The surface that this binder covers is made of a stretch of helix, a short loop and neighbouring β-strands, with another helix at one edge. It mixes nonpolar side chains with acidic and basic ones. The target is a bacterial DUF1893 domain-containing protein, possibly just one domain of it, and the binder is a 113-residue nanobody. All structures and effects described here come from computation, and none has been measured.

Target sequence: MKEWQEKIDDLQQAGLTLQVEKAGRVIFASAEPMLKPLLLCLQRRRSDMAGATVIDKIVGRAAAYLCVEGKVAEVITPLASHGAQEVLQQAGIPLQAQRVVAQIMNRDNTGPCPMEQLAGQARSAEEFYQALSARIAVKQAQE

Starting nanobody sequence: DVQLQASGGGSVQAGGSLRLSCVASQNIFADGLVGWYRQVPGSQRERVALILEETIIYAGSVEGRFTISRDNAKNSIYLQMNNLKPEDSAVYYCRAKYGRSYWGQGTQVTVSS

Here is the predicted structure of the unmutated complex.
Amino acid sequence: MKEWQEKIDDLQQAGLTLQVEKAGRVIFASAEPMLKPLLLCLQRRRSDMAGATVIDKIVGRAAAYLCVEGKVAEVITPLASHGAQEVLQQAGIPLQAQRVVAQIMNRDNTGPCPMEQLAGQARSAEEFYQALSARIAVKQAQE
Amino acid sequence: DVQLQASGGGSVQAGGSLRLSCVASQNIFADGLVGWYRQVPGSQRERVALILEETIIYAGSVEGRFTISRDNAKNSIYLQMNNLKPEDSAVYYCRAKYGRSYWGQGTQVTVSS
């Protein structure tokens, strides 16, 4: 069995959505859904994230942009999108995926996930990160 | 070369409490992804509670009833299980992921109605 497939099995057994490893150690882990874990890791652990291995439950274009912004060494996932492949390939970041789909769908399977729509408008990882951060800041000010 | 020893299982009636302990032969709980899993025969092991540094992650089915804790001076982790339900019956395993993964031998918890 390939080592990266064992890491996917481990993530699933632990019921996690994200596990970030560097130098054989886990530096971040979360069971929270969507992009929140990657964003929090990037915001609080940026220096540790650089050069790390990201094991994530679902990697679309949005997650891929956050991985590029974090300068990760590789991405491992059971499910990736074509947009994720494009983003990571352009950044020179290896991607290991069990399945690849055209796009990540919303909860109702009626269209792209909202974060994938936002990511589709961005031209770079930095642009997406700034757009996501601004969106979160506006939402927090309204509450 | 690292050994984990789990203990504290037993039989209790529903609503009861148990406290599980896991002792490591070396100091590996401080910096690892560590915690408790459980397994019912015929099912996969599932996460009960994990600690990584200050982050604690519980399974939804046990949140509010179970508390994981760590004592680095004693190379130990614990699982306080309150308000136990028959669905909590399982073999409980401690685990530490520190470079590679280390598992304890498991301790049986049986909750009768």
């Amino acid at each position: 069995m390939k080592e990266w497939q064992e890491k996917i099995d481990d993530l699933q057994q632990a019921g996690l959505t994200l596990q970030v490893e560097k130098a054989g150690r886990v530096i971040f882990a979360s069971a929270e859904p969507m992009l929140k874990p990657l964003l929090l890791c990037l915001q609080r652990r940026r220096s540790d994230m650089a050069g790390a291995t990201v094991i994530d439950k679902i990697v679309g274009r949005a997650a891929a942009y956050l991985c590029v912004e974090g300068k990760v060494a590789e991405v491992i996932t059971p499910l990736a999108s074509h947009g994720a492949q494009e983003v990571l390939q352009q950044a020179g970041i290896p991607l290991q995926a069990q399945r690849v789909v055209a796009q990540i769908m919303n909860r109702d399977n009626t269209g792209p996930c909202p974060m994938e729509q936002l990511a589709g408008q961005a031209r770079s990882a930095e642009e997406f990160y700034q757009a996501l951060s601004a969106r979160i800041a506006v939402k927090q000010a309204q509450e | 070369d690292v050994q984990l020893q789990a203990s504290g299982g037993g039989s209790v009636q529903a609503g009861g409490s148990l406290r599980l302990s896991c002792v490591a032969s070396q100091n590996i709980f401080a910096d690892g992804l560590v915690g408790w899993y459980r397994q019912v025969p015929g099912s996969q092991r599932e996460r009960v509670a994990l600690i990584l540094e200050e982050t604690i992650i519980y399974a939804g089915s046990v949140e509010g009833r179970f508390t994981i804790s760590r004592d680095n001076a004693k190379n130990s982790i614990y699982l306080q299980m309150n308000n136990l339900k028959p669905e909590d019956s399982a073999v409980y395993y401690c685990r530490a992921k520190y470079g590679r993964s280390y598992w304890g031998q498991g301790t049986q918890v049986t909750v009768s109605s």

Residues are numbered sequentially along each chain, without an antibody numbering scheme. In the starting model, the nanobody's three variable loops, CDR1, CDR2 and CDR3, lie against the target's strands and reach its helices, while framework residues Tyr37 and Arg47 meet the target around Ala14. Every substitution is in the nanobody, and each candidate is made from the best design so far and compared with it.

The first candidate is p.Leu52Phe + p.Ile57Leu, both in CDR2, and its predicted effect is negative. Leu52 rests on the target's Val26 and Phe28, and the larger phenylalanine spreads onto Ile27 and Ala29 as well. Meanwhile, position 57 leaves the target's Ala29 and Ser30 for Ala31, and the binder's Leu50 loses touch with the target's Leu16. Both substitutions preserve nonpolar character, so the trouble may be one of shape, although neither can be blamed individually.

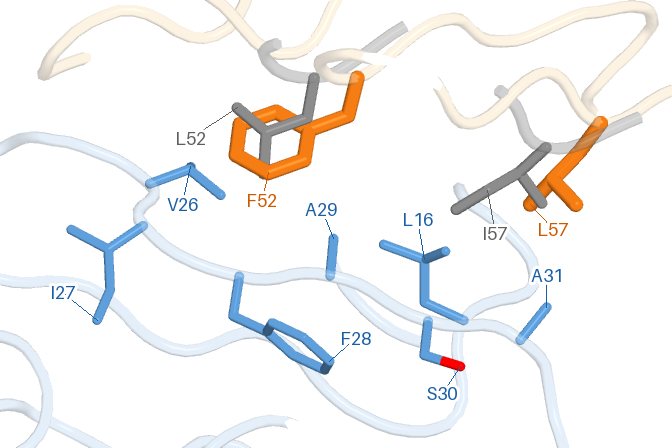
The p.Leu52Phe + p.Ile57Leu site, with old side chains in gray, new ones in orange and target residues, including Leu16, Val26, Phe28 and Ala31, in blue. Each close-up shows one of several predicted models, with close polar atoms joined by dashes; the text counts only contacts that most of the models share.

With p.Leu50Ser, also in CDR2, the predicted effect is strongly negative. Leu50 makes a leucine-to-leucine contact with Leu16 in the target's loop, and with serine in its place the model cannot position the nanobody reliably. Serine is short and polar, so it probably leaves this nonpolar spot uncovered.

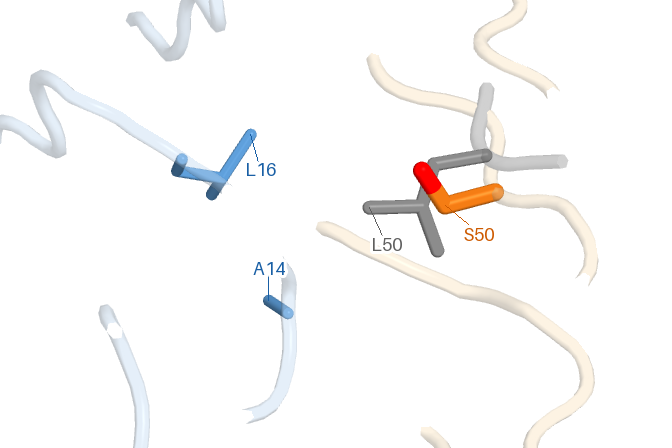
Close-up of p.Leu50Ser beside the target's Ala14 and Leu16.

Combining CDR2 and CDR3 substitutions in p.Thr55Val + p.Tyr98Asn has a large negative predicted effect. Thr55 has no consistent contact, whereas Tyr98 both lies against the target's Arg25 and hydrogen-bonds to it. The candidate yields no dependable binding geometry. Asparagine can form hydrogen bonds but lacks the broad ring that suits an arginine, which makes it the likelier cause, though the pair does not separate the two.

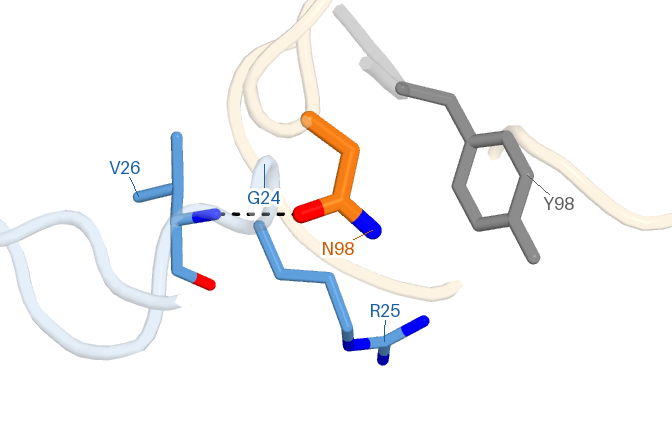
Close-up of p.Tyr98Asn with the target's Gly24, Arg25 and Val26.

For p.Lys97His in CDR3, the predicted effect is negative. Lys97 forms salt bridges with the target's Asp10, on a helix, and Glu21, on a strand, while touching Val26. Histidine keeps the Val26 contact and hydrogen-bonds to Glu21, but the salt bridges disappear, as does the contact between the binder's Ile57 and the target's Ala29. A shorter, mostly uncharged side chain seems a poorer partner for these acidic residues.

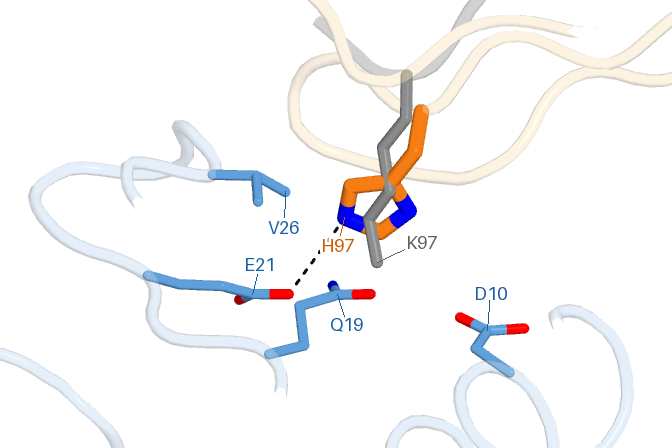
Close-up of p.Lys97His among the target's Asp10, Gln19, Glu21 and Val26.

The CDR1 substitution p.Leu33Phe gives a strongly negative predicted effect. Leu33 sits against Val26 on the target's strand, and with phenylalanine there is no trustworthy model of the complex. Since both residues are hydrophobic, the rigid ring may simply not fit the space that leucine occupies.

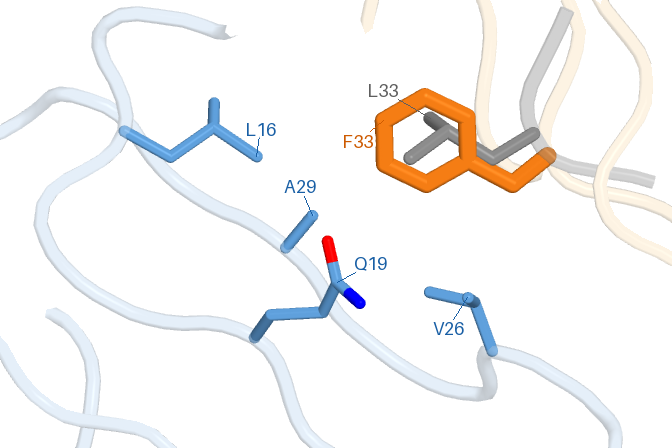
Close-up of p.Leu33Phe near the target's Leu16, Gln19, Val26 and Ala29.

Next comes p.Ala30Glu + p.Thr55Asp, in CDR1 and CDR2, with a positive predicted effect. Neither original residue has a lasting contact with the target. Glu30 still has none, but Asp55 forms a salt bridge with the target's Arg44, next to the Arg45 that already pairs with the binder's Glu53. Extra negative charge facing these arginines is a plausible explanation, although a contribution from Glu30 cannot be excluded. Both substitutions are carried forward in the best design so far.

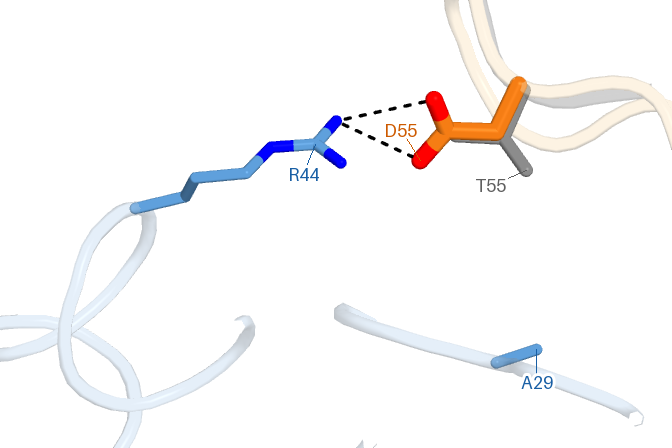
Close-up of p.Thr55Asp with the target's Ala29 and Arg44.

Changing two CDR1 residues with p.Asp31Gly + p.Leu33Thr produces a large negative predicted effect. In the best design so far, Asp31 forms a salt bridge with the target's Arg25, and Leu33 covers Val26. After the change, the nanobody's placement becomes uncertain. Glycine removes the charge and can loosen the loop, while threonine offers less nonpolar surface than leucine, so either or both could be responsible.

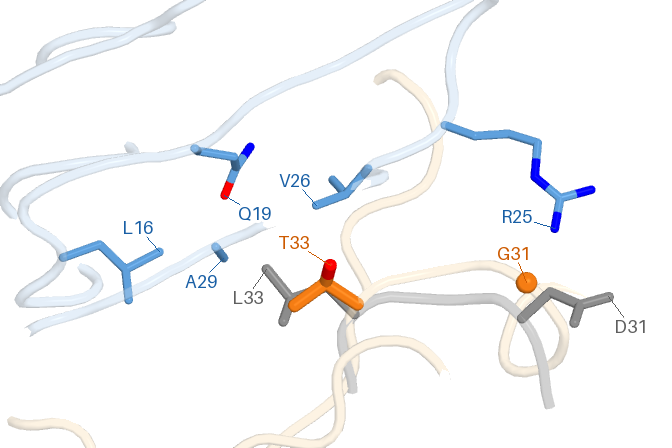
Close-up of p.Asp31Gly + p.Leu33Thr with target residues including Arg25, Val26 and Ala29.

Back in CDR2, the predicted effect of p.Leu52Asn is strongly negative. Where leucine sits firmly on the target's Val26 and Phe28, asparagine only grazes Val26, Ile27 and Phe28. The binder's Lys97 picks up a contact with the target's Gln19, evidently without compensating. Asparagine is close to leucine in size, which suggests that its polar amide is what suits this hydrophobic strand so poorly.

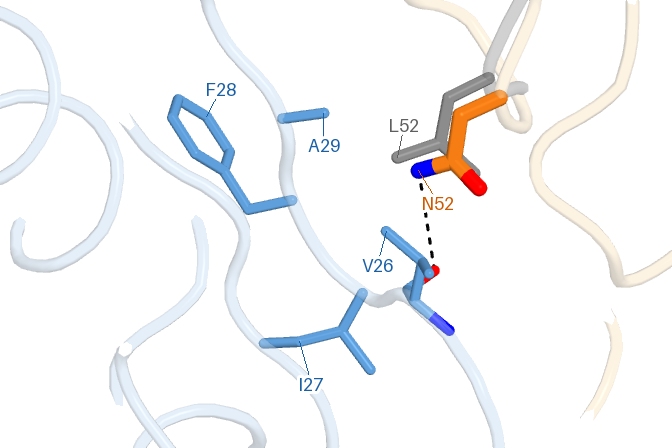
Close-up of p.Leu52Asn over the target's Val26, Ile27, Phe28 and Ala29.

The substitution p.Leu33Phe returns, now alongside Glu30 and Asp55, and its predicted effect is again strongly negative. Exchanging the leucine that touches the target's Val26 once more leaves the complex without a reliable arrangement. The added acidic residues do not appear to make the ring any easier to accommodate.

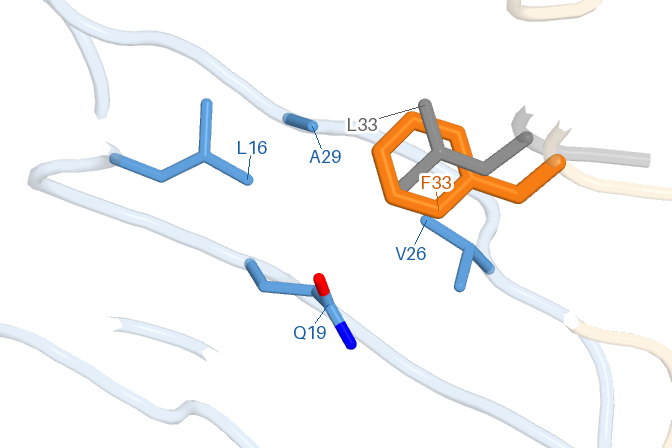
Close-up of p.Leu33Phe with the target's Val26 and nearby Leu16, Gln19 and Ala29.

At the same position, p.Leu33Tyr also has a large negative predicted effect. The model again fails to settle the nanobody on the target, so no new contacts can be described in place of the one with Val26. Tyrosine adds a hydroxyl to phenylalanine's ring, and their similar outcomes point to the shared bulk as the problem.

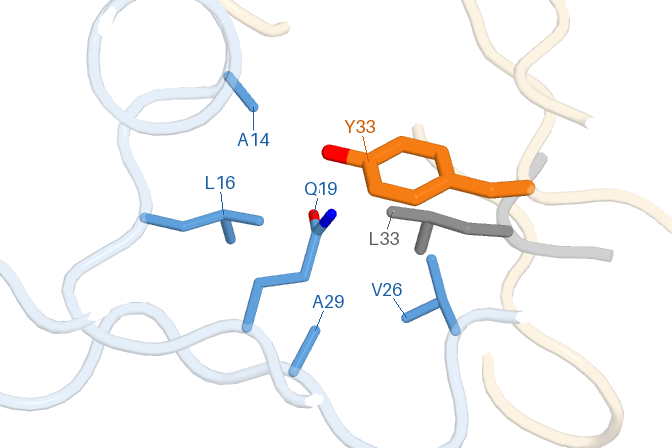
Close-up of p.Leu33Tyr among the target's Ala14, Leu16, Gln19, Val26 and Ala29.

For p.Ser101Val in CDR3, the predicted effect is positive. Ser101 has no stable contact, and valine merely brushes the target's Asp10, but contacts shift elsewhere. The binder's Leu33 reaches the target's Ala29, and Lys97 lies closer against Asp10. The hydrogen bond to the backbone of the target's Ala14 passes from the binder's Arg47, which loses touch with that residue, to Tyr37. The backbone hydrogen bond between the binder's Gly99 and the target's Gly24 is also lost. Valine favors extended backbone conformations, so it may act indirectly by shaping CDR3 and adjusting how the nanobody sits. Val101 joins Glu30 and Asp55 in the best design so far.

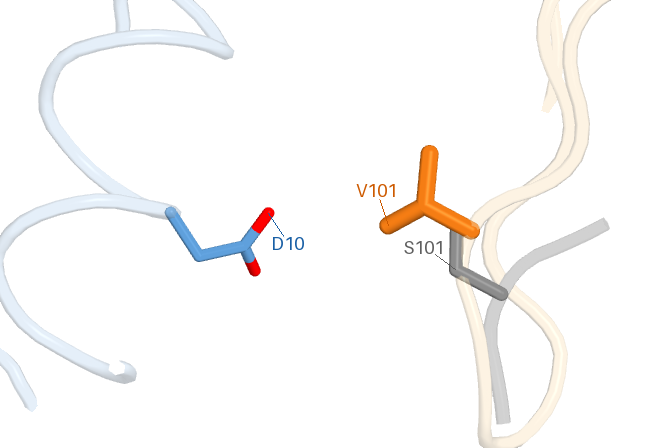
Close-up of p.Ser101Val beside the target's Asp10.

The candidate p.Glu54Asp + p.Lys97Tyr, spanning CDR2 and CDR3, has a strongly negative predicted effect. Position 54 makes no regular contact with either side chain. Lys97 at this stage forms a salt bridge with the target's Asp10 and lies along Asp10, Gln19 and Val26. Tyrosine hydrogen-bonds to the target's Lys7 and Glu21 and touches Asp10, Glu21 and Val26, but it cannot supply a positive charge. The binder's Arg47 and Gly99 regain their earlier hydrogen bonds, while Tyr37 loses its own and Leu52 leaves the target's Ile27. The missing salt bridge is a likely cost, though this pair alone cannot establish that.

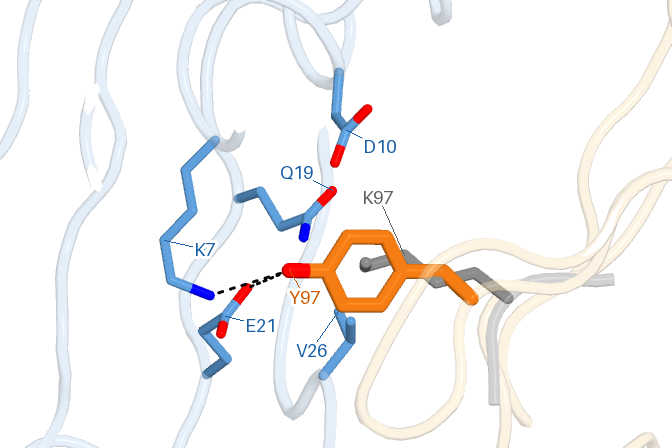
Close-up of p.Lys97Tyr with the target's Lys7, Asp10, Gln19, Glu21 and Val26.

When p.Leu52Asn is tried with Val101 present, the predicted effect remains strongly negative. Leucine's close fit against the target's Val26, Ile27 and Phe28 gives way to glancing contacts along the strand from Val26 to Ala29. A new salt bridge between the binder's Glu53 and the target's Arg25 does not appear to make up for the lost hydrophobic contact.

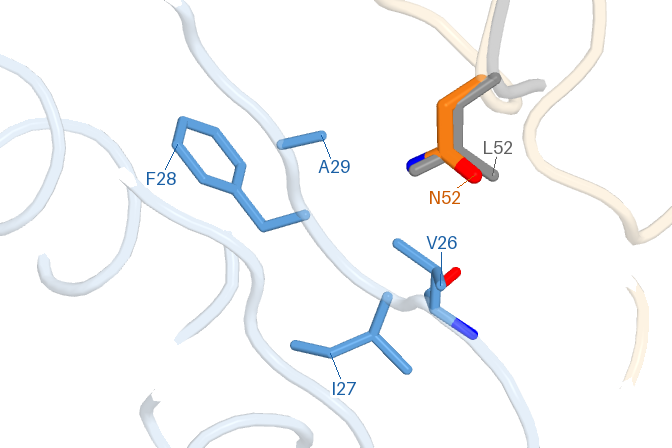
Close-up of p.Leu52Asn along the target's Val26, Ile27, Phe28 and Ala29.

A large negative predicted effect follows from p.Val101Asn in CDR3. Asparagine skims the target's Asp10 much as valine does, so direct contact does not explain the difference. Elsewhere, the binder's Arg47 returns to the target's Ala14 and Gly99 to Gly24, while Tyr37 loses its hydrogen bond and Lys97 lies less closely against Asp10. This largely reverses the shifts seen when valine replaced serine, supporting the idea that position 101 influences how the nanobody sits.

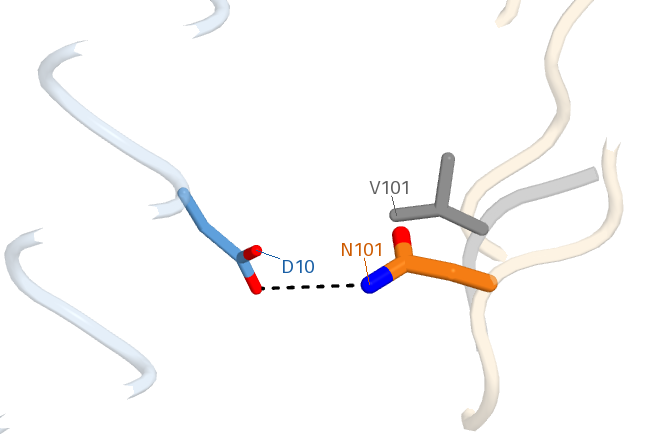
Close-up of p.Val101Asn beside the target's Asp10.

Pairing p.Leu33Tyr + p.Val101Ala, in CDR1 and CDR3, gives a strongly negative predicted effect. Tyr33 touches the target's Val26 but lacks leucine's contact with Ala29, and Ala101 stays only marginally in touch with Asp10. The binder's Leu52 also comes away from the target's Val26, Ile27 and Phe28, as though the ring were propping the surfaces apart. That reading fits the earlier result for Tyr33, but alanine's share is unknown.

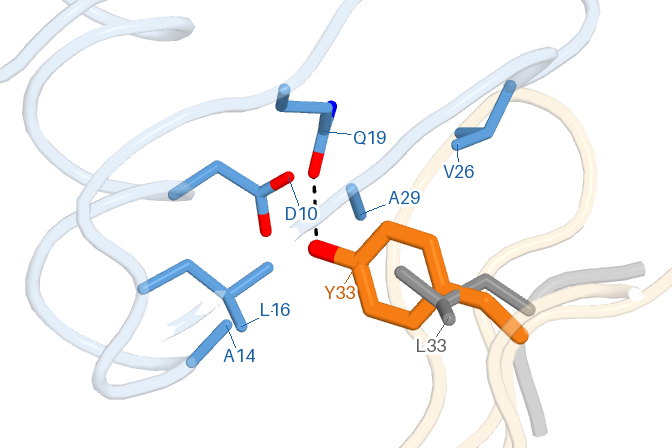
Close-up of p.Leu33Tyr with target residues including Leu16, Val26 and Ala29.

On its own, p.Lys97Tyr has a large negative predicted effect. Tyrosine hydrogen-bonds to the target's Glu21 and touches Val26, giving up lysine's salt bridge with Asp10 and its contact with Gln19. As before, the binder's Arg47 and Gly99 recover hydrogen bonds, Tyr37 loses one, and Leu52 slips off the target's Ile27. This substitution therefore lowers the prediction even without Asp54. Together with the histidine result, it suggests that a neutral hydrogen bond is no replacement for a flexible, positively charged side chain here.

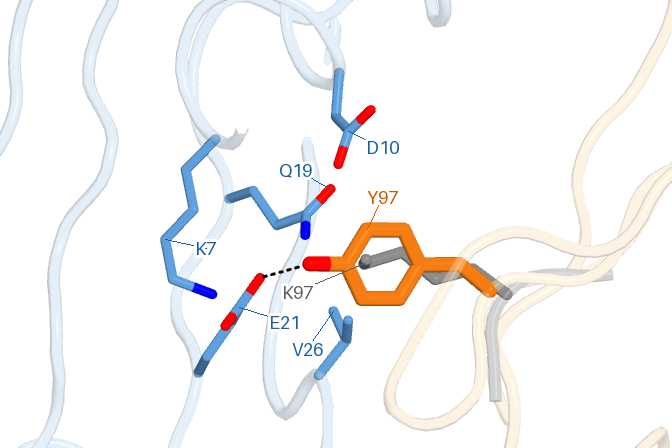
Close-up of p.Lys97Tyr with target residues including Asp10, Gln19, Glu21 and Val26.

In CDR2, p.Leu52Tyr has a negative predicted effect. Tyrosine retains leucine's contacts with the target's Ile27 and Phe28 and reaches Ala29, hydrogen-bonding to its backbone, but it leaves Val26. The binder's Leu33 loses the target's Ala29, while Glu53 gains a salt bridge with Arg25. The penalty is smaller than with asparagine, perhaps because a ring still covers part of the hydrophobic strand, though it seems to fit less well than leucine.

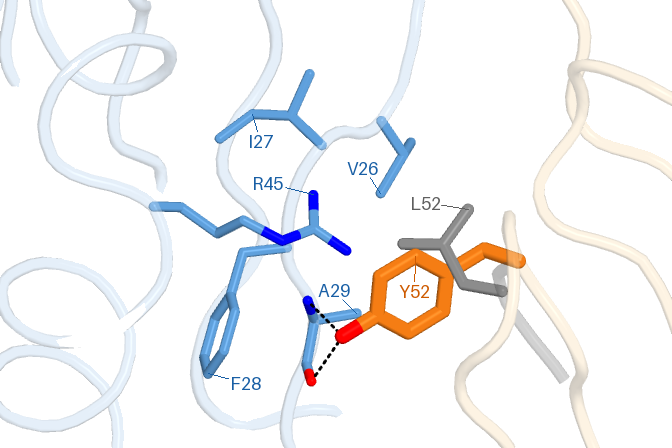
Close-up of p.Leu52Tyr with the target's Val26, Ile27, Phe28, Ala29 and Arg45.

For the neighbouring CDR2 substitution p.Glu53Asp, the predicted effect is essentially neutral. Glu53 forms a salt bridge with the target's Arg45, which the shorter aspartate only just reaches. This bridge may contribute little, or the retained negative charge may be enough. The best design so far keeps Glu53.

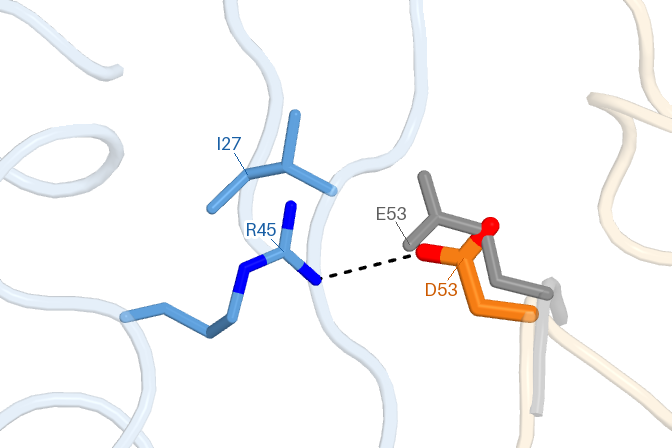
Close-up of p.Glu53Asp with the target's Ile27 and Arg45.

The best design overall is p.Ala30Glu + p.Thr55Asp + p.Ser101Val. Relative to the starting nanobody, its predicted effect is strongly positive, and its interface is modelled with confidence. None of the three substituted residues is among the firm contacts of that final model, including Asp55 despite its earlier bridge to the target's Arg44, so their benefit may be partly indirect.

Final nanobody sequence: DVQLQASGGGSVQAGGSLRLSCVASQNIFEDGLVGWYRQVPGSQRERVALILEEDIIYAGSVEGRFTISRDNAKNSIYLQMNNLKPEDSAVYYCRAKYGRVYWGQGTQVTVSS

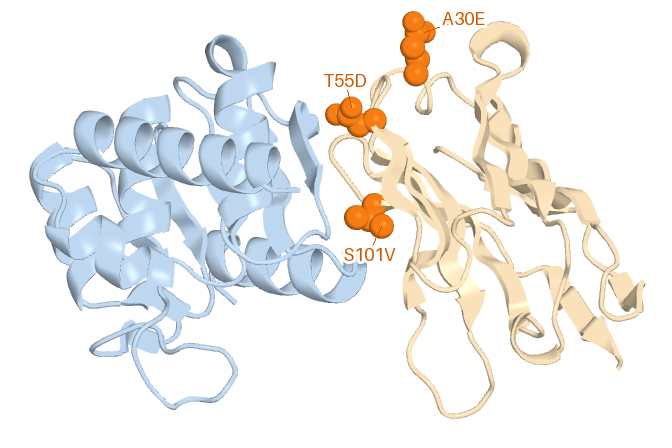
The whole final complex, with the target in pale blue, the nanobody in pale orange and the side chains that differ from the start as orange spheres.

For this target, the predictions favor a close-fitting nonpolar centre, with leucines at binder positions 33, 50 and 52 covering the target's Leu16 and the strand from Val26 to Ala29, and Ile57 alongside. Around it they favor complementary charges, especially Lys97 facing the target's Asp10, which also pairs with the binder's Arg95. The binder's Asp31 and Tyr98 meet the target's Arg25 and seem worth keeping, although each was changed only together with another residue. Framework Tyr37 and Arg47, never substituted, hydrogen-bond to the target's backbone at Ala14 and Gly15.

The predictions also favor valine at binder position 101 and the acidic pair Glu30 and Asp55, and they accept either glutamate or aspartate at 53. They argue against aromatic rings at 33 and 52, small polar side chains at 50 and 52, histidine or tyrosine at 97, and asparagine at 101. New hydrogen bonds or a wider reach are not expected to help when they displace a well-fitted leucine or the charge facing the target's Asp10.